Client: An arginine on a strand of the HicA toxin, from a Pseudomonadota toxin-antitoxin system, sits among the light-chain loops of my antibody Fv. What surrounds it?

The target is: MPDFEKLLKKLDDLTTSANTSCNEFTNLLIALGFQIENCGSAGHKIARHPAVSLIEYPNYNCGHNKGEAVKRPYIKKLYKFVKQHEEVIKEYLQ

The starting Fv is: VH: EVQLVQSGAEVKKPGESLKISCKGSGYTFNYFSIGWVRQMPGKGLEWMGIIAAYNLKTRYSPSFQGQVTISADKSITTAYLQWSSLKASDTAMYYCARNSVKPGSAIAHWGQGTLVTVSS VL: DIVMTQTPLSSPVTLGQPASISCRSSQSLVFGGEYTYLYWLQQRPGQPPRLLIYEVSKRASGVPDRFSGSGAGTDFTLKISRVEAEDVGVYYCMQDLHFPITFGGGTKVEIK

A model of the two together, with the target as the first chain:
């Protein structure tokens, strides 16, 4: 079973990390139950959580340069979104 | 058990105001959203809008923006649909519906409906 | 708004015979190349709608296996393999990927 508390802790830790890769961040979101789609310009992504489908689809940008870190404001935005909806996301993952 | 219980049927005249209710029970109201769906007599379903209980933020279908007000009172776990001035064309059945988490769906738990009749 | 077009409008069916309902969306309902947000609802006479099928083909809890969904992209089908008296009602397709939620116009299934 996914451990929501461990995943949330990991996401929180990334909010202050200088070097979060696109793959690491995206894989953590997928583990939290998000579905990911590329949109628009290279590096732009939309995240959809099935438990919260009508509210908003948060987005983020990974850039398209190899090794480029995900900017912390995107990570903080996703952390805030997960916290706001943590009970339904936790239920979804059970 | 998730339950959504709506207020009773209404008979109104054009120009009158109306507020109908949808009371949720069997779940933590603050964590979920309530949507409203219209079904005019003999017609299909039309999604009107939604309120997220945790922050009371609303979103409206473009067809209903400015036509109705959706609100909620967390202290009594109740969502509302409200008209300031009813028209005869507002005659319809109105359903409230809550999202579901497993499976993920925006509208899966339905109230019993409130019939609103607006006639001269 | 995404237009959902259902056919037929009415499907009179002999008990025990199959019924087939088509739904077409004006845009793809696929997210991330993998997930398709197409639902089917059933509304029995005098009742609120209920969720029948989600993600094109997955049955909601308590839905008999005579109901099946299929399709891809913009073109979807609901089938009832052997219609029973309790299946009388109106069936709607629905999408919740693109805001606002939109429904098909409905298909009335009735016993002839």

Consultant: That is target R48, numbering each chain sequentially rather than by an antibody scheme. The light chain (LC) meets it and the neighbouring strand residues Q35 to E37. The heavy chain (HC) covers the target loop around L54 and a helical stretch from Q84 to Y92. Every structure and effect on binding here is computed, not measured.

Client: Should LC F31L/Y37R/D96N be avoided?

Consultant: Yes, predicted binding drops sharply against the incumbent, our best design so far. In CDR-L1, F31 lies across target Q35, I36, E37, I46 and R48, while Y37 hydrogen-bonds to Q35 and R48. D96 in CDR-L3 forms a salt bridge with R48. The variant has no reliable pose, but removing rings and placing a positive charge beside that arginine are plausible liabilities.

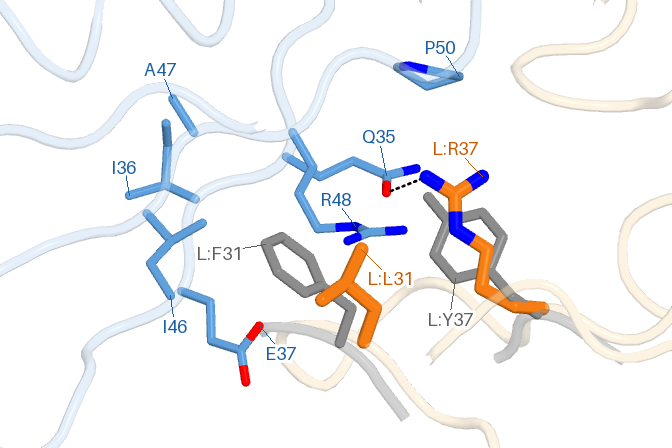
LC F31L/Y37R near target Q35, E37 and R48, with old side chains gray, new ones orange and target residues blue. These views use one predicted model apiece and draw its polar contacts as dashes; only those that persist from model to model count as bonds in the text.

Client: Does the Fv bind better with HC Y31N plus LC G32S/Y37E?

Consultant: No, it is predicted to bind much worse. In the incumbent, Y31 in CDR-H1 rests on target E87, and the LC G32 backbone hydrogen-bonds to target E37. The variant cannot be placed with confidence. Glutamate at LC 37 might seem a natural partner for target R48, but it gives up the ring that lies against that arginine.

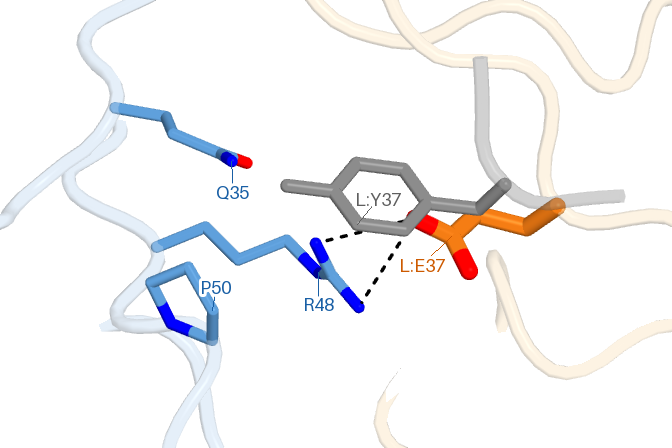
LC Y37E beside target Q35, R48 and P50.

Client: Does HC I50M/R59F plus LC L97F cost us anything?

Consultant: Yes, much of the modelled binding is lost. In CDR-H2, I50 touches target L54 and R59 hydrogen-bonds to that loop's backbone. L97 in CDR-L3 contacts target R48 and Y57. Phenylalanine cannot supply arginine's hydrogen bonds, though with the new pose uncertain, no single mutation takes the blame.

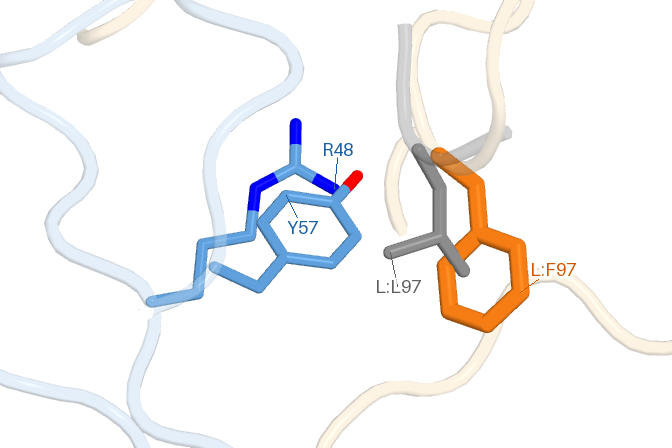
LC L97F beside target R48 and Y57.

Client: HC F32W/K102D plus LC F31V would impair recognition. True?

Consultant: True, predicted recognition suffers badly. HC F32 sits against target V88, and K102 in CDR-H3 touches target Y92 and bonds to the backbone of E91 and Q94. No dependable pose emerges. Aspartate cannot donate lysine's hydrogen bonds, and valine at LC 31 probably covers less of the strands.

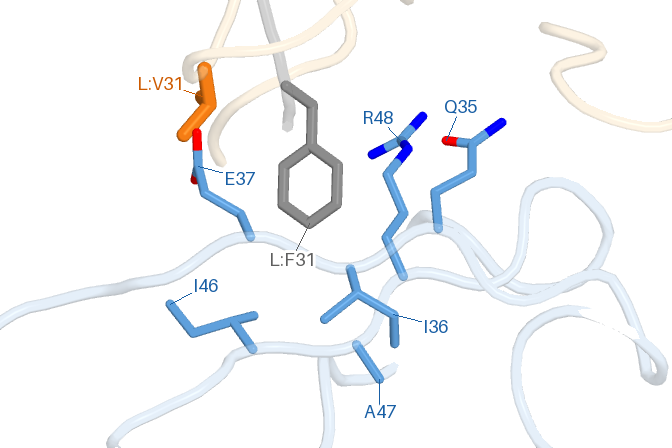
LC F31V, overlaid on the incumbent's pose, near target Q35, I46 and R48.

Client: Tell me whether HC Y54W leaves binding better or worse than the incumbent's.

Consultant: Better, by prediction. This CDR-H2 tyrosine leans on target Q84 and H85. Tryptophan keeps both and also reaches V52 and I55, so its larger ring seems to bridge the helix and the hydrophobic loop. This variant becomes the incumbent.

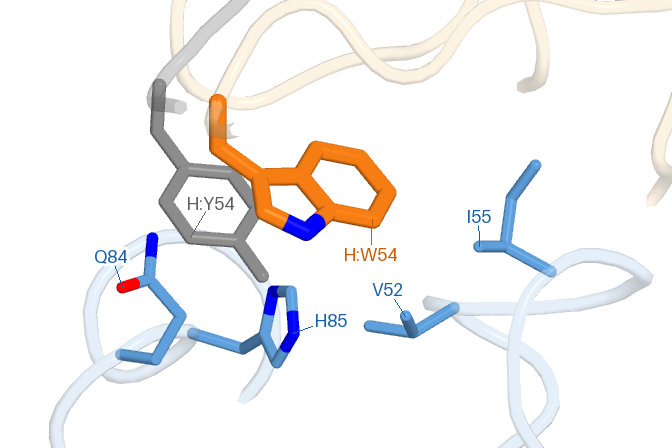
HC Y54W among target V52, I55, Q84 and H85.

Client: Is HC Y31L/A52L/R59W predicted to strengthen or weaken binding?

Consultant: To strengthen it, and all three mutations carry forward. HC L31 retains target E87 and adds V88. HC W59 keeps the contact with target I55 but gives up a hydrogen bond to the L54 backbone. HC 52 trades packing against I55 for a graze of S53 and L54.

Among other shifts, HC N99 gains target S53, while HC W54 loses Q84 and HC A106 loses L54. More nonpolar surface may suit this patch, but the credit belongs to the set.

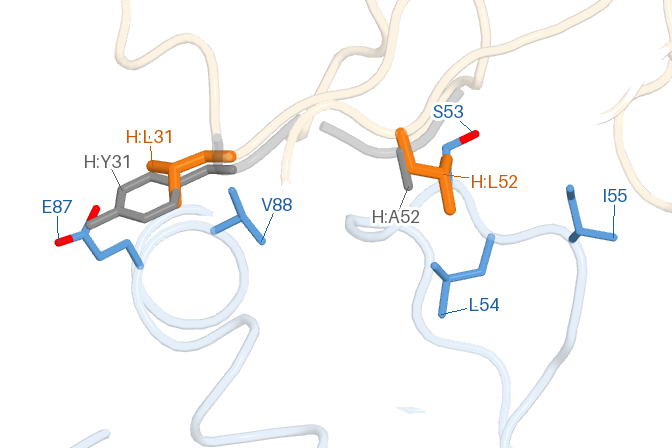
HC Y31L/A52L with target S53, L54, I55, E87 and V88.

Client: Should we avoid HC F32N/K102I plus LC F99W?

Consultant: Yes, computed binding falls steeply. The incumbent has HC F32 on target V88, HC K102 on Y92 and the Q94 backbone, and F99 of CDR-L3 on I55. The new contacts are unresolved. Asparagine is probably a poor partner for valine, and tryptophan may crowd the loop.

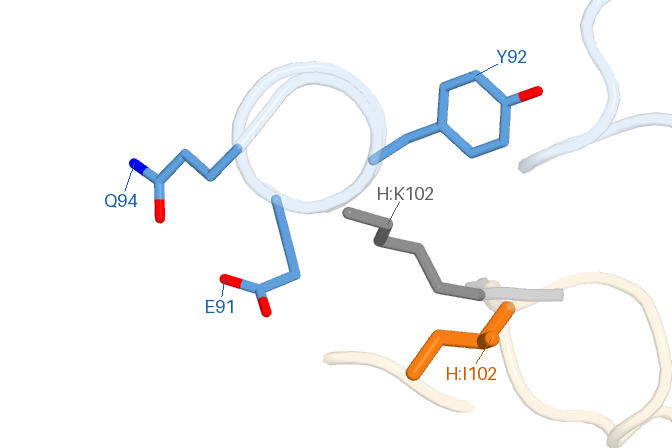
HC K102I near target E91, Y92 and Q94.

Client: Does HC N99G alone make a better binder?

Consultant: No, a far worse one in the prediction. This CDR-H3 asparagine nestles against target S53, and the glycine variant has no trustworthy pose. Removing the side chain may leave a gap, loosen the CDR, or both.

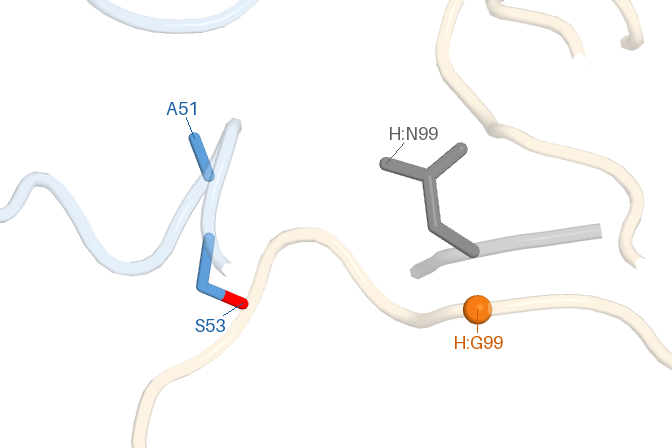
HC N99G beside target A51 and S53.

Client: Is there any cost to LC F31Y?

Consultant: Yes, a large loss of predicted binding. The phenylalanine spans target Q35 to E37, I46 and R48, and a single added hydroxyl leaves the complex uncertain. I infer a snug site with no room, or no partner, for a polar tip.

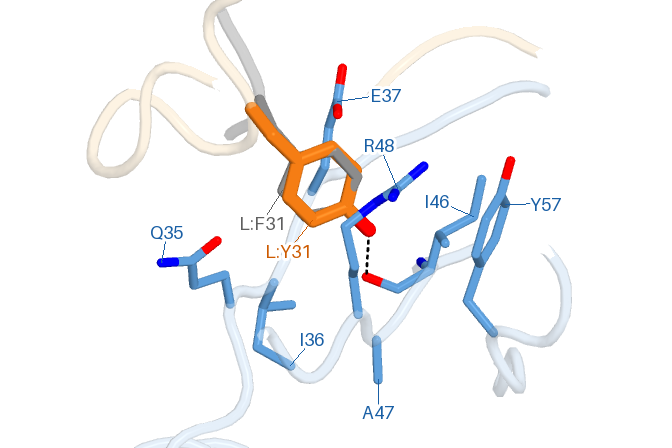
LC F31Y against target Q35, E37, I46, R48 and Y57.

Client: HC V101Y plus LC Y37L/F99G would impair recognition. Is that true?

Consultant: It is, and the expected damage is severe. V101 in CDR-H3 fits against target V88, E91 and Y92, where tyrosine may be too big. Leucine at LC 37 cannot make the side-chain hydrogen bonds to target Q35 and R48, and glycine at LC 99 removes the ring touching I55. Without a credible pose, these remain candidate causes.

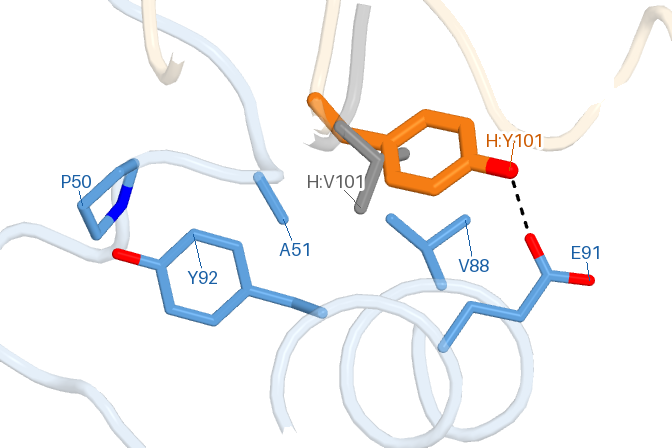
HC V101Y near target A51, V88, E91 and Y92.

Client: Does HC S33L/W54N/A106T leave us better or worse off than the incumbent?

Consultant: Far worse, as modelled. HC 33 goes from brushing target S53 to resting on I55, and HC 106, previously without a stable contact, bonds to S53 and touches L54. However, HC N54 loses the tryptophan's hold on target L54 and H85. Losing that ring may outweigh the gains, although this step does not isolate it.

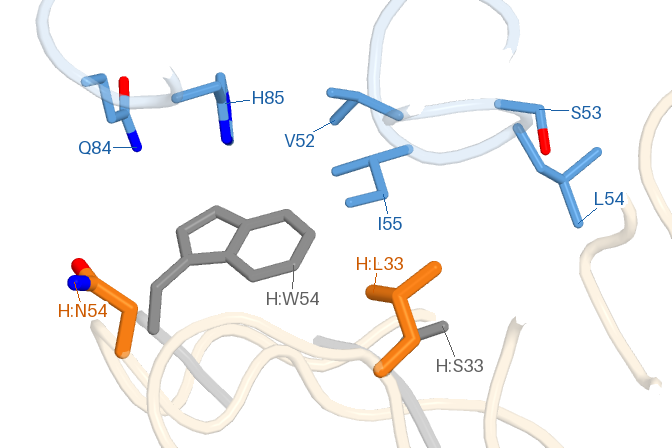
HC S33L/W54N with target S53, L54, I55 and H85.

Client: Is HC S33R expected to strengthen or weaken binding?

Consultant: The prediction is a marked weakening. The CDR-H1 serine only skims target S53, whereas arginine hydrogen-bonds to its backbone. LC L97 meanwhile swaps a backbone hydrogen bond to target R48 for packing. Those contacts hardly explain the drop; perhaps this position needs a small residue.

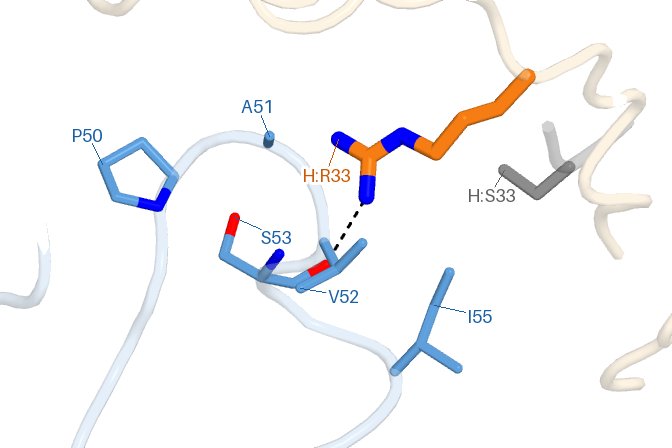
HC S33R beside target P50 to S53 and I55.

Client: Should HC F32S/S33P plus LC D96Y be avoided?

Consultant: Yes, predicted binding is much poorer. HC 32 and 33 let go of target V88 and S53. LC Y96 keeps the backbone hydrogen bond to target R48 and reaches L54, but forfeits the salt bridge. HC L31 and W54 gain helix contacts, while HC V101 and K102 lose target Y92 and HC N99 loses S53. A reshaped CDR-H1 may be unsettling its neighbours.

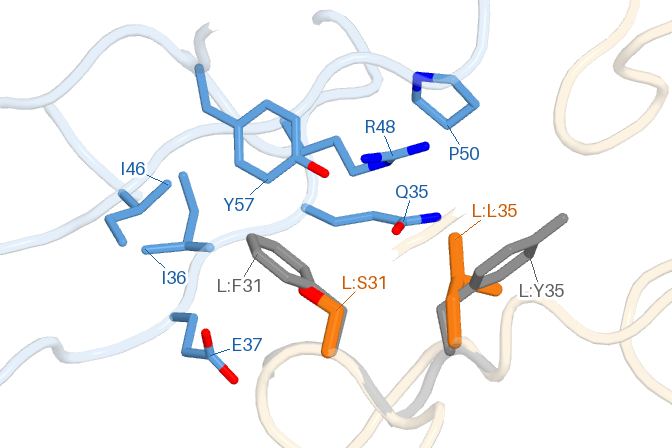
LC F31S/Y35L is not part of this step.

Client: Does the Fv bind better with HC L31M plus LC F31S/Y35L?

Consultant: No, far worse by prediction. HC L31 normally touches target E87 and V88, LC F31 covers the strands, and LC Y35 leans on target Q35. The variant finds no convincing placement, possibly because CDR-L1 loses both rings.

Client: Does HC T58L/G104Y plus LC F31K cost us binding?

Consultant: Yes, heavily, in the computed result. HC T58 and G104 only graze target I55 and P50, and the new arrangement is unclear. Lysine puts a flexible, charged chain where the LC F31 ring lies, close to target R48, though added HC bulk could also matter.

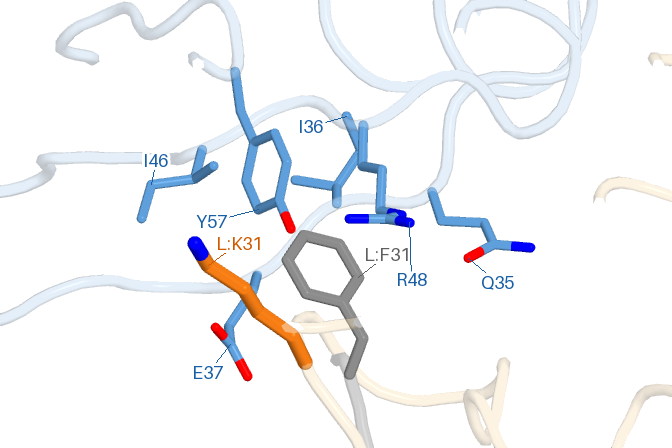
LC F31K, superimposed on the incumbent's pose, near target E37, I46 and R48.



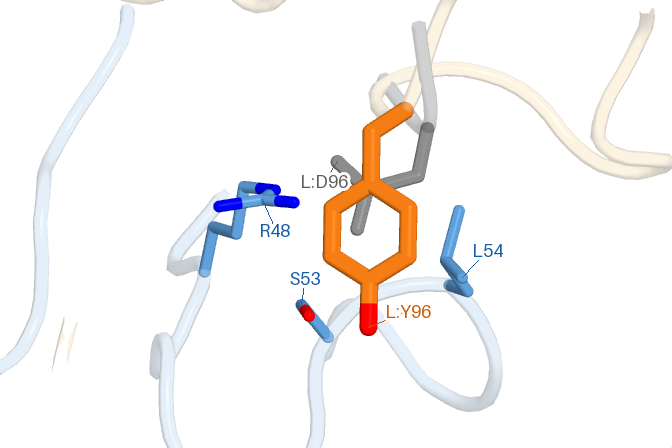
LC D96Y beside target R48, S53 and L54.

Client: HC N30T/P103A plus LC E34K would impair recognition. True?

Consultant: Not true; predicted recognition improves, and this becomes the incumbent. These positions in CDR-H1, CDR-H3 and CDR-L1 make no lasting target contact before or after. Elsewhere, HC K102 loses target Y92, LC D96 its salt bridge to R48, and LC L97 its backbone bond to Y57. The contacts do not explain the gain.

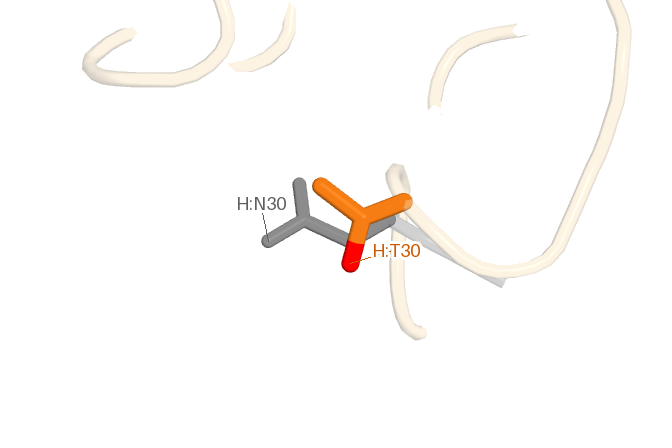
HC N30T, with no target residue close enough to draw.

Client: Tell me whether LC Y35W binds better or worse than the incumbent.

Consultant: Neither; predicted binding looks about equal. Either ring at this CDR-L1 position rests on target Q35, and the larger one finds no new partner. The incumbent keeps its tyrosine.

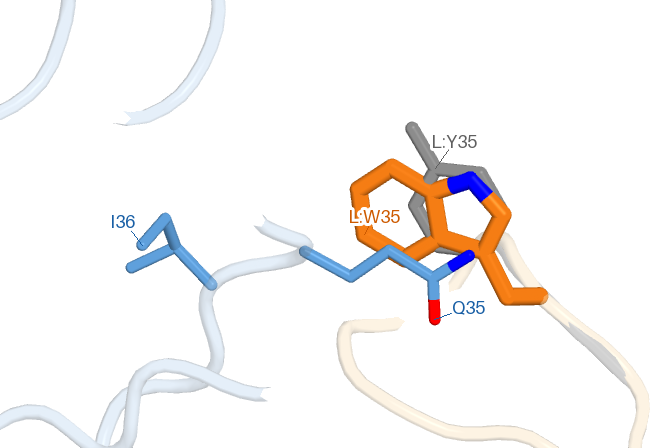
LC Y35W beside target Q35 and I36.

Client: Is HC S100I predicted to strengthen or weaken binding?

Consultant: To weaken it greatly. The CDR-H3 serine lightly touches target P50; isoleucine has no stable contact, and the pose shifts. HC L31 and W54 gain helix contacts, but HC F32 loses target V88, HC W54 loses L54 and HC N99 loses S53. The branched side chain may reshape CDR-H3 and draw the Fv off the target loop.

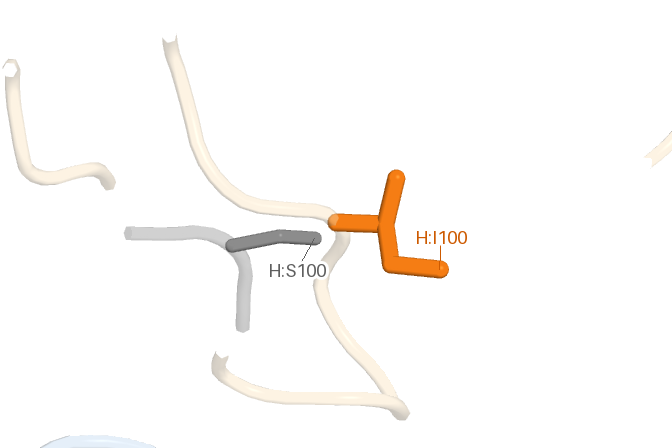
HC S100I, with no target residue near enough to show.

Client: Which design comes out best overall?

Consultant: The one carrying HC N30T/Y31L/A52L/Y54W/R59W/P103A and LC E34K. It is predicted to bind far better than the start, with a confidently modelled interface.

Its sequence is: VH: EVQLVQSGAEVKKPGESLKISCKGSGYTFTLFSIGWVRQMPGKGLEWMGIILAWNLKTWYSPSFQGQVTISADKSITTAYLQWSSLKASDTAMYYCARNSVKAGSAIAHWGQGTLVTVSS VL: DIVMTQTPLSSPVTLGQPASISCRSSQSLVFGGKYTYLYWLQQRPGQPPRLLIYEVSKRASGVPDRFSGSGAGTDFTLKISRVEAEDVGVYYCMQDLHFPITFGGGTKVEIK

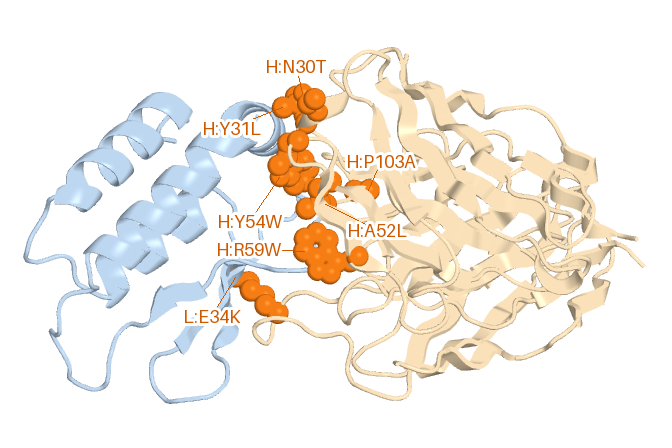
The whole final complex, target pale blue and binder pale orange, with side chains that differ from the start as orange spheres.

Client: So what does this target want from a binder?

Consultant: On the strands around target R48, the predictions favor phenylalanine at LC 31, a hydrogen-bonding tyrosine at LC 37, and backbone bonds from LC G32 and D96. Tyrosine and tryptophan serve about equally at LC 35.

Across the loop and helix, they favor hydrophobic coverage: HC W54 bridging the two, HC L52, HC W59 and LC F99 along target L54 to E56, and HC L31, F32 and V101 around target V88. Near target P50 and S53, they favor small polar residues: HC S33, N99 and S100.

The clearest mutations to avoid are LC F31Y and HC S33R, N99G and S100I, each sharply lowering predicted binding alone. HC Y54W is the only isolated gain; preferences drawn from combined mutations are less certain.